Designing a minibinder against ribosomal protein bS6

The target is the small ribosomal subunit protein bS6 from Bacteroidota.

Target sequence: MDIKPKKFKNEYETTFILNPDLPEDGRKKAVDKIVQLIKDNDGTVHNLEHWGMRRLAYPIAKRNSGYYVFIEFNAYSEFIKRLERDFRYDEDIIRYLTVKLDKHALAFNKKRREQGFGMRKELKQ

Starting binder sequence: GLREIAKYLIDLVDKKVKDPRIKDQLKFLVRINFGLDGFPGFPDPDYVVYTRKRILKLIEENQ

Modelled complex:
Amino acid sequence: MDIKPKKFKNEYETTFILNPDLPEDGRKKAVDKIVQLIKDNDGTVHNLEHWGMRRLAYPIAKRNSGYYVFIEFNAYSEFIKRLERDFRYDEDIIRYLTVKLDKHALAFNKKRREQGFGMRKELKQ
Amino acid sequence: GLREIAKYLIDLVDKKVKDPRIKDQLKFLVRINFGLDGFPGFPDPDYVVYTRKRILKLIEENQ
């Protein structure tokens, strides 16, 4: 019998912005929650970067800054709806974007990690 | 520069993308990738060319 289960994983990146008023331990808990959610749904986190407190191009909820977090991971495509729902209802996350990666984006992300572009000094503040 | 590219792409998203949810997501992608408001951007020339093409394709697909 030819059964066509959709049991393959795709590569994703997600960028989310945390409420700038969160203390450091609150930011850690918010990030750990997302990482654990990915792992609990059979995903794998490849890379986690704290891009840090940054000025927003447009105010969000009347804030001019936010704490940026970047995660590269793989997961089943159906998990993305769950992730976006959890982002939407999380009061500590003021914005988010999740993008499926094609082969070119994967190659660039590998080059970026190897060259250290995402770990600039301003990002570590 | 990157700021001018970002402004151009944001304006293009505003003009051509009708779905407000997709519009907001594409503008966020532009801000991240072209370094608006202190985001470091990715000044690698190959990345700039690739990312501009990717965003233009997404705009076209979501008109």

All structures and binding effects described here come from computation, and none has been measured.

Q: What happens when the binder's Gln25 goes to Ser in helix 2, along with the loop edits Leu36 to Pro and Pro43 to Ala?

A: The candidate ranks worse than the starting design, which is kept. Neither has a reliable placement on the target, so contacts cannot explain the difference.

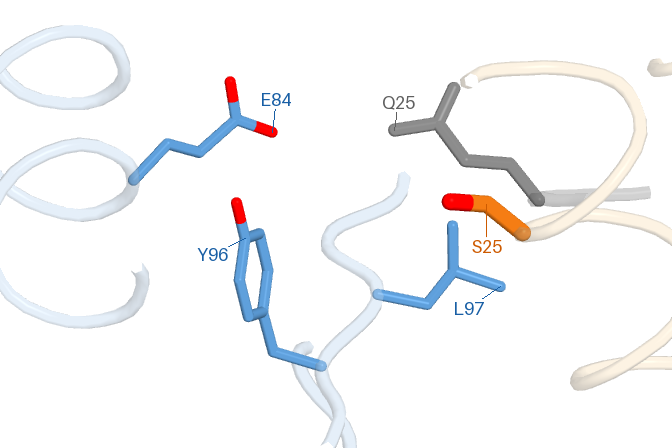
Gln25 to Ser is shown with target Glu84, Tyr96 and Leu97, with the old side chain gray, the new one orange and target residues blue. Only one of the repeated predictions is pictured each time, with dashes for its possible hydrogen bonds; a bond that most other predictions lack is treated as absent in the text.

Q: How does the starting design fare with Pro40 to Leu and Phe42 to Gln in the loop, plus Tyr50 to Arg in helix 3?

A: It underperforms in silico, and the edits are dropped. Two aromatic side chains become polar and a rigid proline is lost, but the binding position remains too uncertain to say which matters.

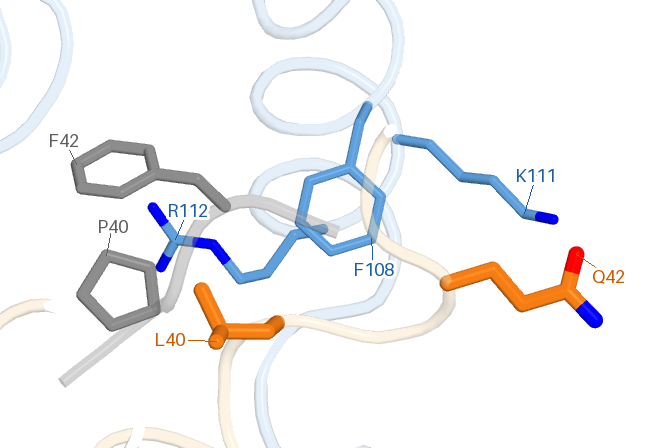
Pro40 to Leu and Phe42 to Gln appear with target Phe108, Lys111 and Arg112, the old binder laid onto the new pose.

Q: What about the loop edits Asp37 to Met and Pro43 to Gln, with Arg54 to Val in the binder's helix 3?

A: Predicted binding is reduced, so the starting design stays. Two charged residues become hydrophobic, but there is still no dependable interface from which to read a cause.

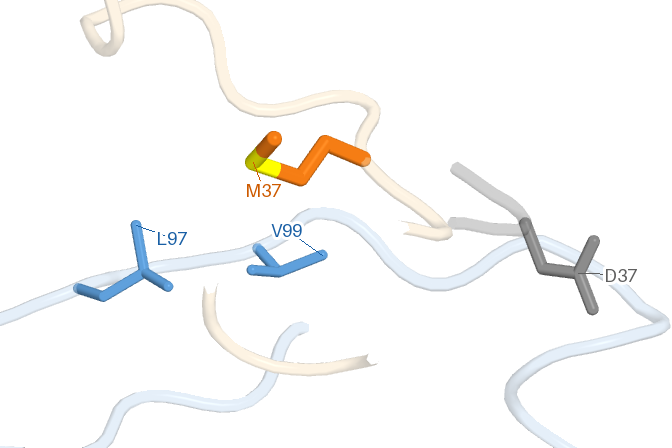
Asp37 to Met is drawn with target Leu97 and Val99, the old binder overlaid on the new pose.

Q: Does Asp37 to Asn, alone in the binder's loop, make a difference?

A: Predicted binding is essentially unchanged, and the edit is not kept. Asparagine preserves the shape while removing the charge, and the binder's placement remains unresolved.

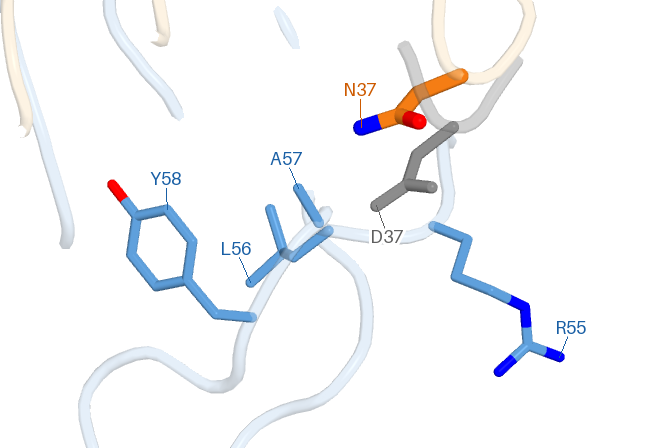
Asp37 to Asn is shown with target Arg55, Leu56, Ala57 and Tyr58.

Q: What does Leu29 to Lys do in the binder's helix 2?

A: This candidate ranks worse and is set aside. Neither version docks convincingly, so it is only an inference that the position suits a hydrophobic side chain better than a charged one.

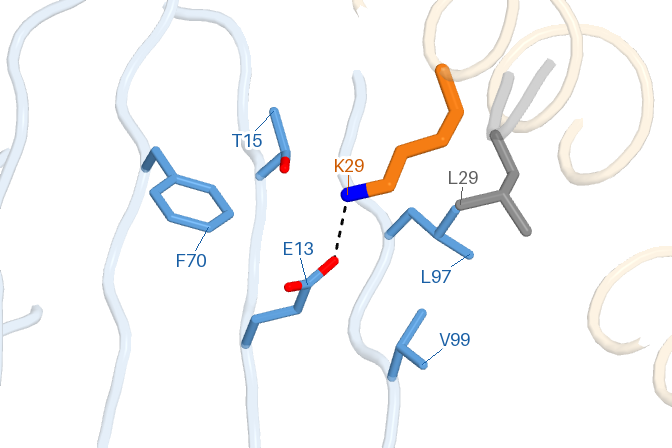
Leu29 to Lys appears with target Glu13, Thr15, Leu97 and Val99.

Q: What follows from reversing a charge in the same helix, with Arg31 to Glu?

A: The candidate outperforms the starting design in silico and becomes the best design so far. The binder now has a credible placement, with its Glu31 resting against target Ala57 and forming a salt bridge with target Arg95. The original arginine would plausibly have repelled that positive charge, whereas glutamate complements it.

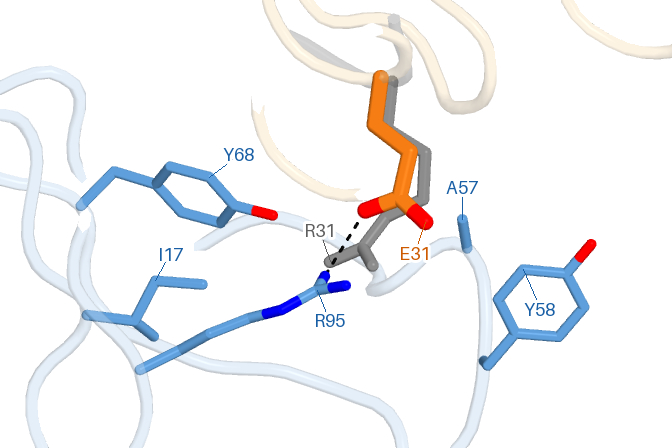
Arg31 to Glu is shown with target Ala57, Tyr58, Tyr68 and Arg95.

Q: With Glu31 in place, what comes of Asp24 to Tyr and Phe28 to Gly in helix 2, plus Phe39 to Leu in the loop?

A: The candidate ranks far worse and is discarded. Beforehand, the binder's Asp24 pairs with target Arg95, its Phe28 lies across target Thr15, Ile17, Tyr68, Arg95, Tyr96 and Leu97, and its Phe39 meets target Trp51 and Arg54. Afterward, no reliable placement remains. Glycine removes a broad packing surface and tends to weaken helices, making it a likely contributor, though the edits are not separated.

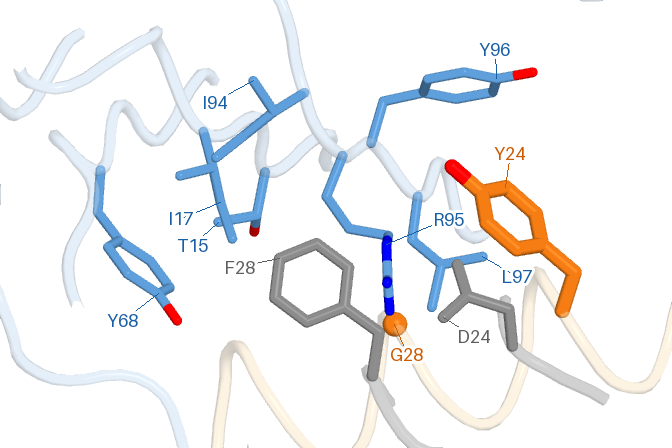
Phe28 to Gly and Asp24 to Tyr appear with target Ile17, Tyr68, Arg95 and Leu97.

Q: How does the binder respond to Ile32 to Asn in helix 2, with Tyr47 to Phe and Arg54 to His in helix 3?

A: Predicted binding is greatly reduced, and none of these edits is kept. In the best design so far, Ile32 sits against target Thr15, Tyr47 leans on target Phe108, and the binder's Arg54 only grazes target Val99 and Ala105. The candidate no longer docks with confidence. A polar asparagine may be a poor substitute for isoleucine's packing, but the other edits could contribute.

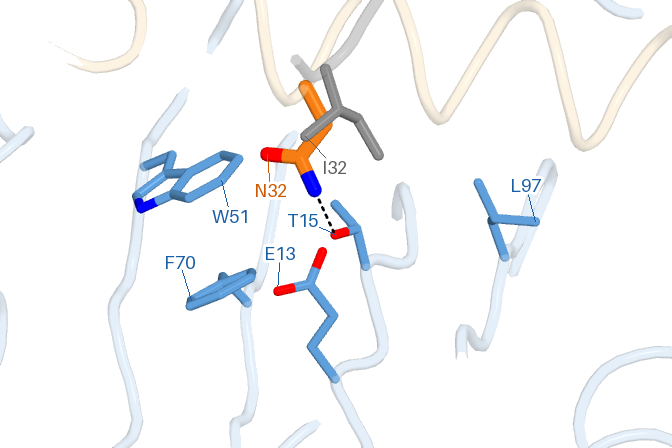
Ile32 to Asn is drawn with target Glu13, Thr15, Trp51 and Phe70.

Q: What if Asp24 to Tyr is combined with Tyr50 to His and Arg54 to Lys in the binder's helix 3?

A: The candidate underperforms by a wide margin in silico and is dropped. Tyrosine cannot reproduce the salt bridge from Asp24 to target Arg95. The shorter histidine may also fail to replace Tyr50, which hydrogen bonds to target Asp102 and rests on target His104, while the binder's Arg54 has only light contact to lose. The placement becomes uncertain, so the cause cannot be pinned down.

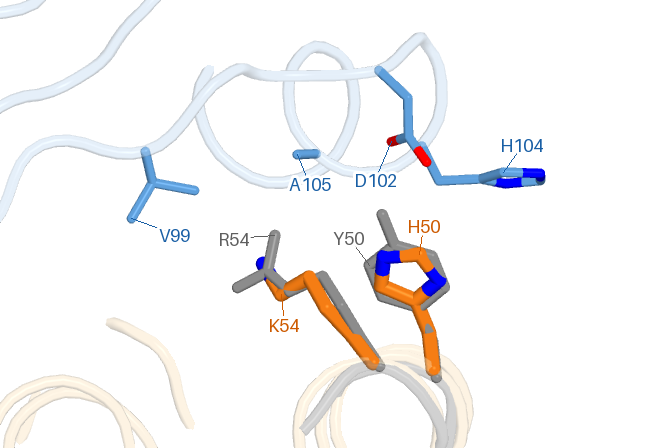
Tyr50 to His and Arg54 to Lys appear with target Val99, Asp102, His104 and Ala105, the variant laid onto the earlier design's pose.

Q: What is the effect of Arg21 to Asp in the binder's helix 2?

A: It ranks worse, so Arg21 stays. The arginine lies near the like charge of target Arg88, and a reversal might seem helpful, but the shorter aspartate finds no lasting partner on the target. The contacts do not explain the decline.

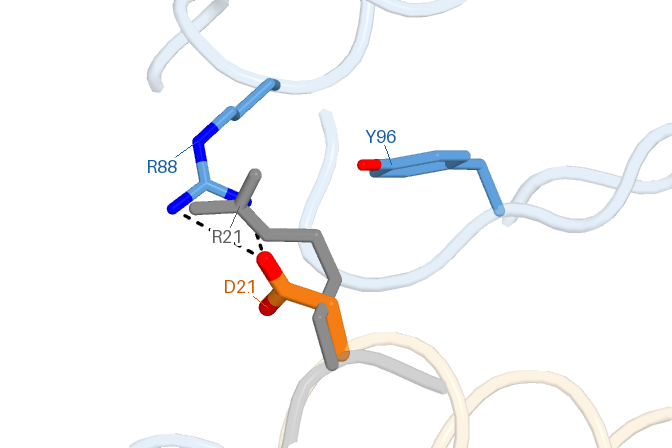
Arg21 to Asp is shown with target Arg88 and Tyr96.

Q: Where do the loop edits Phe39 to Leu and Pro40 to Glu lead when joined by Tyr47 to Glu in helix 3?

A: Predicted binding is improved, and all three are carried forward. The binder's position 39 shifts from target Trp51 and Arg54 to target Arg120. Where Pro40 rests on target Phe117, Glu40 makes backbone hydrogen bonds with target Gly118 and Met119 and lies against target Lys121. Glu47 keeps the tyrosine's contact with target Phe108 and adds a salt bridge to target Arg112.

Elsewhere, the binder's Glu31 hydrogen bonds to target Tyr68 and its Leu36 meets target Trp51 and Tyr68, while its Phe42 leaves target Phe108 and Lys111. Acidic residues plausibly suit this basic region, but the gain belongs to the set.

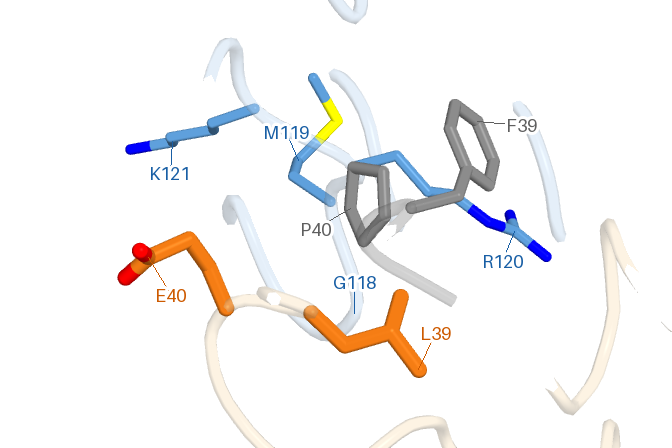
Pro40 to Glu and Phe39 to Leu appear with target Gly118, Met119, Arg120 and Lys121, the old binder overlaid on the new pose.

Q: Does a larger ring in the loop, from Phe42 to Trp, change anything?

A: The candidate ranks about the same, and Phe42 is retained. The phenylalanine sits against target Phe117, whereas tryptophan only brushes target Phe117 and Gly118. The extra bulk appears to be tolerated without adding useful packing.

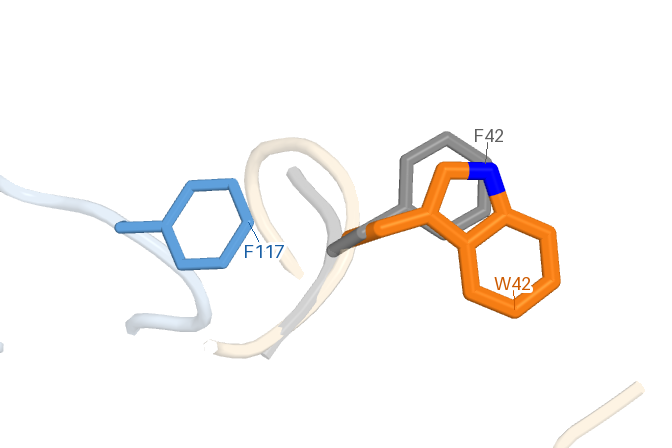
Phe42 to Trp is shown with target Phe117.

Q: What results from Tyr8 to Glu in helix 1, together with Asp37 to Gly and Gly41 to Pro in the loop?

A: This candidate ranks far better and becomes the best design so far. Position 8 has no persistent target contact in either form. The backbone hydrogen bond at position 37 moves from target Arg54 to target Arg55, and the binder's Gly38 gains hydrogen bonds with both. Position 41 trades a light touch on target Gly118 for one on target Met119 and Arg120.

The binder's Leu39 also reaches target Tyr68, while Glu31 loses its hydrogen bond there and Leu36 leaves target Trp51 and Tyr68. Glycine's flexibility and proline's rigidity may together shape the loop for backbone pairing, though neither edit is tested alone.

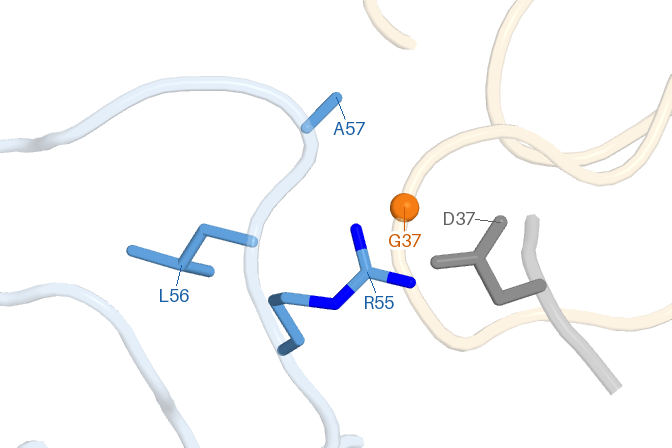
Asp37 to Gly is drawn with target Arg55, Leu56 and Ala57, the old binder laid onto the new pose.

Q: How do Gln25 to His and Lys27 to Glu in helix 2 fare alongside Pro41 to Asn in the loop?

A: Predicted binding is sharply reduced, and the edits are discarded. Before the change, Gln25 rests on target Leu97, Lys27 skims target Arg95, and Pro41 lightly meets target Met119 and Arg120. Afterward, the binder has no trustworthy placement. Altered packing or a looser loop could be responsible, but these modest contacts do not settle it.

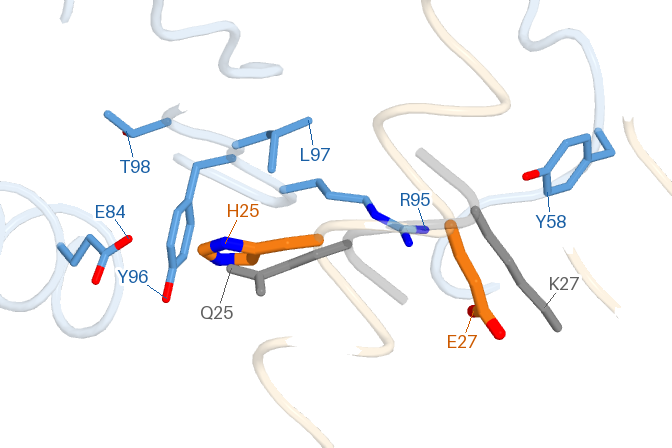
Gln25 to His and Lys27 to Glu appear with target Glu84, Arg95, Tyr96 and Leu97.

Q: What happens with Gln25 to Thr in helix 2 and Phe42 to Ile in the loop?

A: The candidate falls far behind in silico and is not kept. In the best design so far, Gln25 contacts target Leu97, and Phe42 now lies against target Arg112 and Arg120. With both replaced, the docking becomes uncertain. Isoleucine lacks an aromatic face for those arginines, and threonine is shorter and less suited to a helix than glutamine, so either could matter.

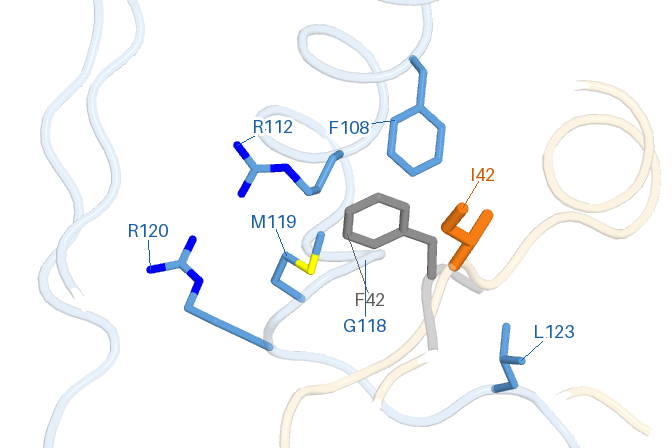
Phe42 to Ile is shown with target Phe108, Arg112 and Arg120.

Q: What do Asp14 to Asn in helix 1 and Asn33 to Lys in helix 2 bring?

A: The candidate outperforms the best design so far in silico, and both edits are kept. Neither original residue holds a steady target contact, nor does Asn14, but the longer, positive Lys33 forms a salt bridge with target Glu13. The binder's Glu40 also pairs with target Arg120, and its Pro43 meets target Gly118. The lysine offers the more direct explanation, although its effect is not isolated.

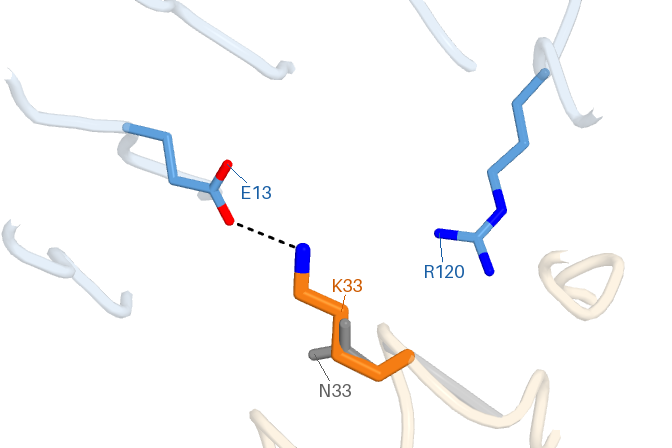
Asn33 to Lys is drawn with target Glu13 and Arg120.

Q: What does Arg54 to Lys do on its own in the binder's helix 3?

A: Predicted binding is about unchanged, so the arginine stays. It hydrogen bonds to the backbone of target Lys100, whereas lysine only grazes target Val99 and Lys100. Meanwhile, the binder's Arg21 gains a salt bridge with target Glu84. Either positive residue seems acceptable, suggesting that the earlier loss involving Lys54 owes more to the accompanying edits.

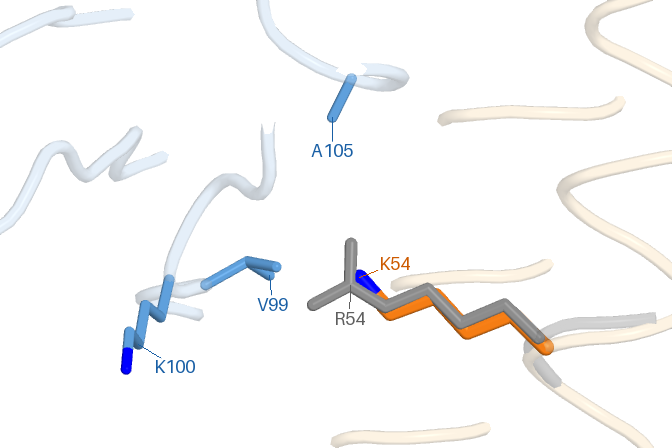
Arg54 to Lys appears with target Val99, Lys100 and Ala105.

The best design overall carries Tyr8 to Glu, Asp14 to Asn, Arg31 to Glu, Asn33 to Lys, Asp37 to Gly, Phe39 to Leu, Pro40 to Glu, Gly41 to Pro and Tyr47 to Glu. It ranks far better than the start, and its interface is predicted with confidence.

Final binder sequence: GLREIAKELIDLVNKKVKDPRIKDQLKFLVEIKFGLGGLEPFPDPDEVVYTRKRILKLIEENQ

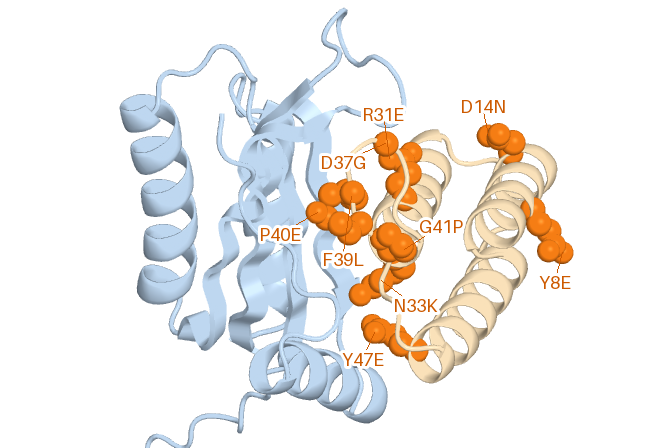
The whole final complex has the target in pale blue and the binder in pale orange, with side chains that differ from the start as orange spheres.

The predictions favor a binder whose helix 2 combines hydrophobic packing with matched charges. Its Phe28 covers the target surface around Ile17, Tyr68 and Leu97, its Gln25 and Leu29 meet target Leu97, and its Ile32 meets target Thr15 and Trp51. Acids at binder positions 24 and 31 complement target Arg95, with Glu31 supported by an edit made alone, while a lysine at 33 complements target Glu13.

In the binder's loop, the predictions favor glycines at 37 and 38 for backbone hydrogen bonds to target Arg54 and Arg55, leucine at 39 against target Trp51 and Tyr68, proline at 41 and an aromatic ring at 42. Acidic side chains suit the target's basic residues, with the binder's Glu40 pairing with Arg54 and Arg120, its Asp44 with Lys111 and its Glu47 with Arg112. In helix 3, Tyr50 supplies a hydrogen bond to target Asp102 and a ring against target His104 and Phe108.

The predictions argue against arginine at binder position 31, lysine at 29 and aspartate at 21. Replacing Asp24, Gln25, Phe28, Ile32 or Tyr50, or removing the ring at 42, also looks risky, although that evidence comes only from combined edits.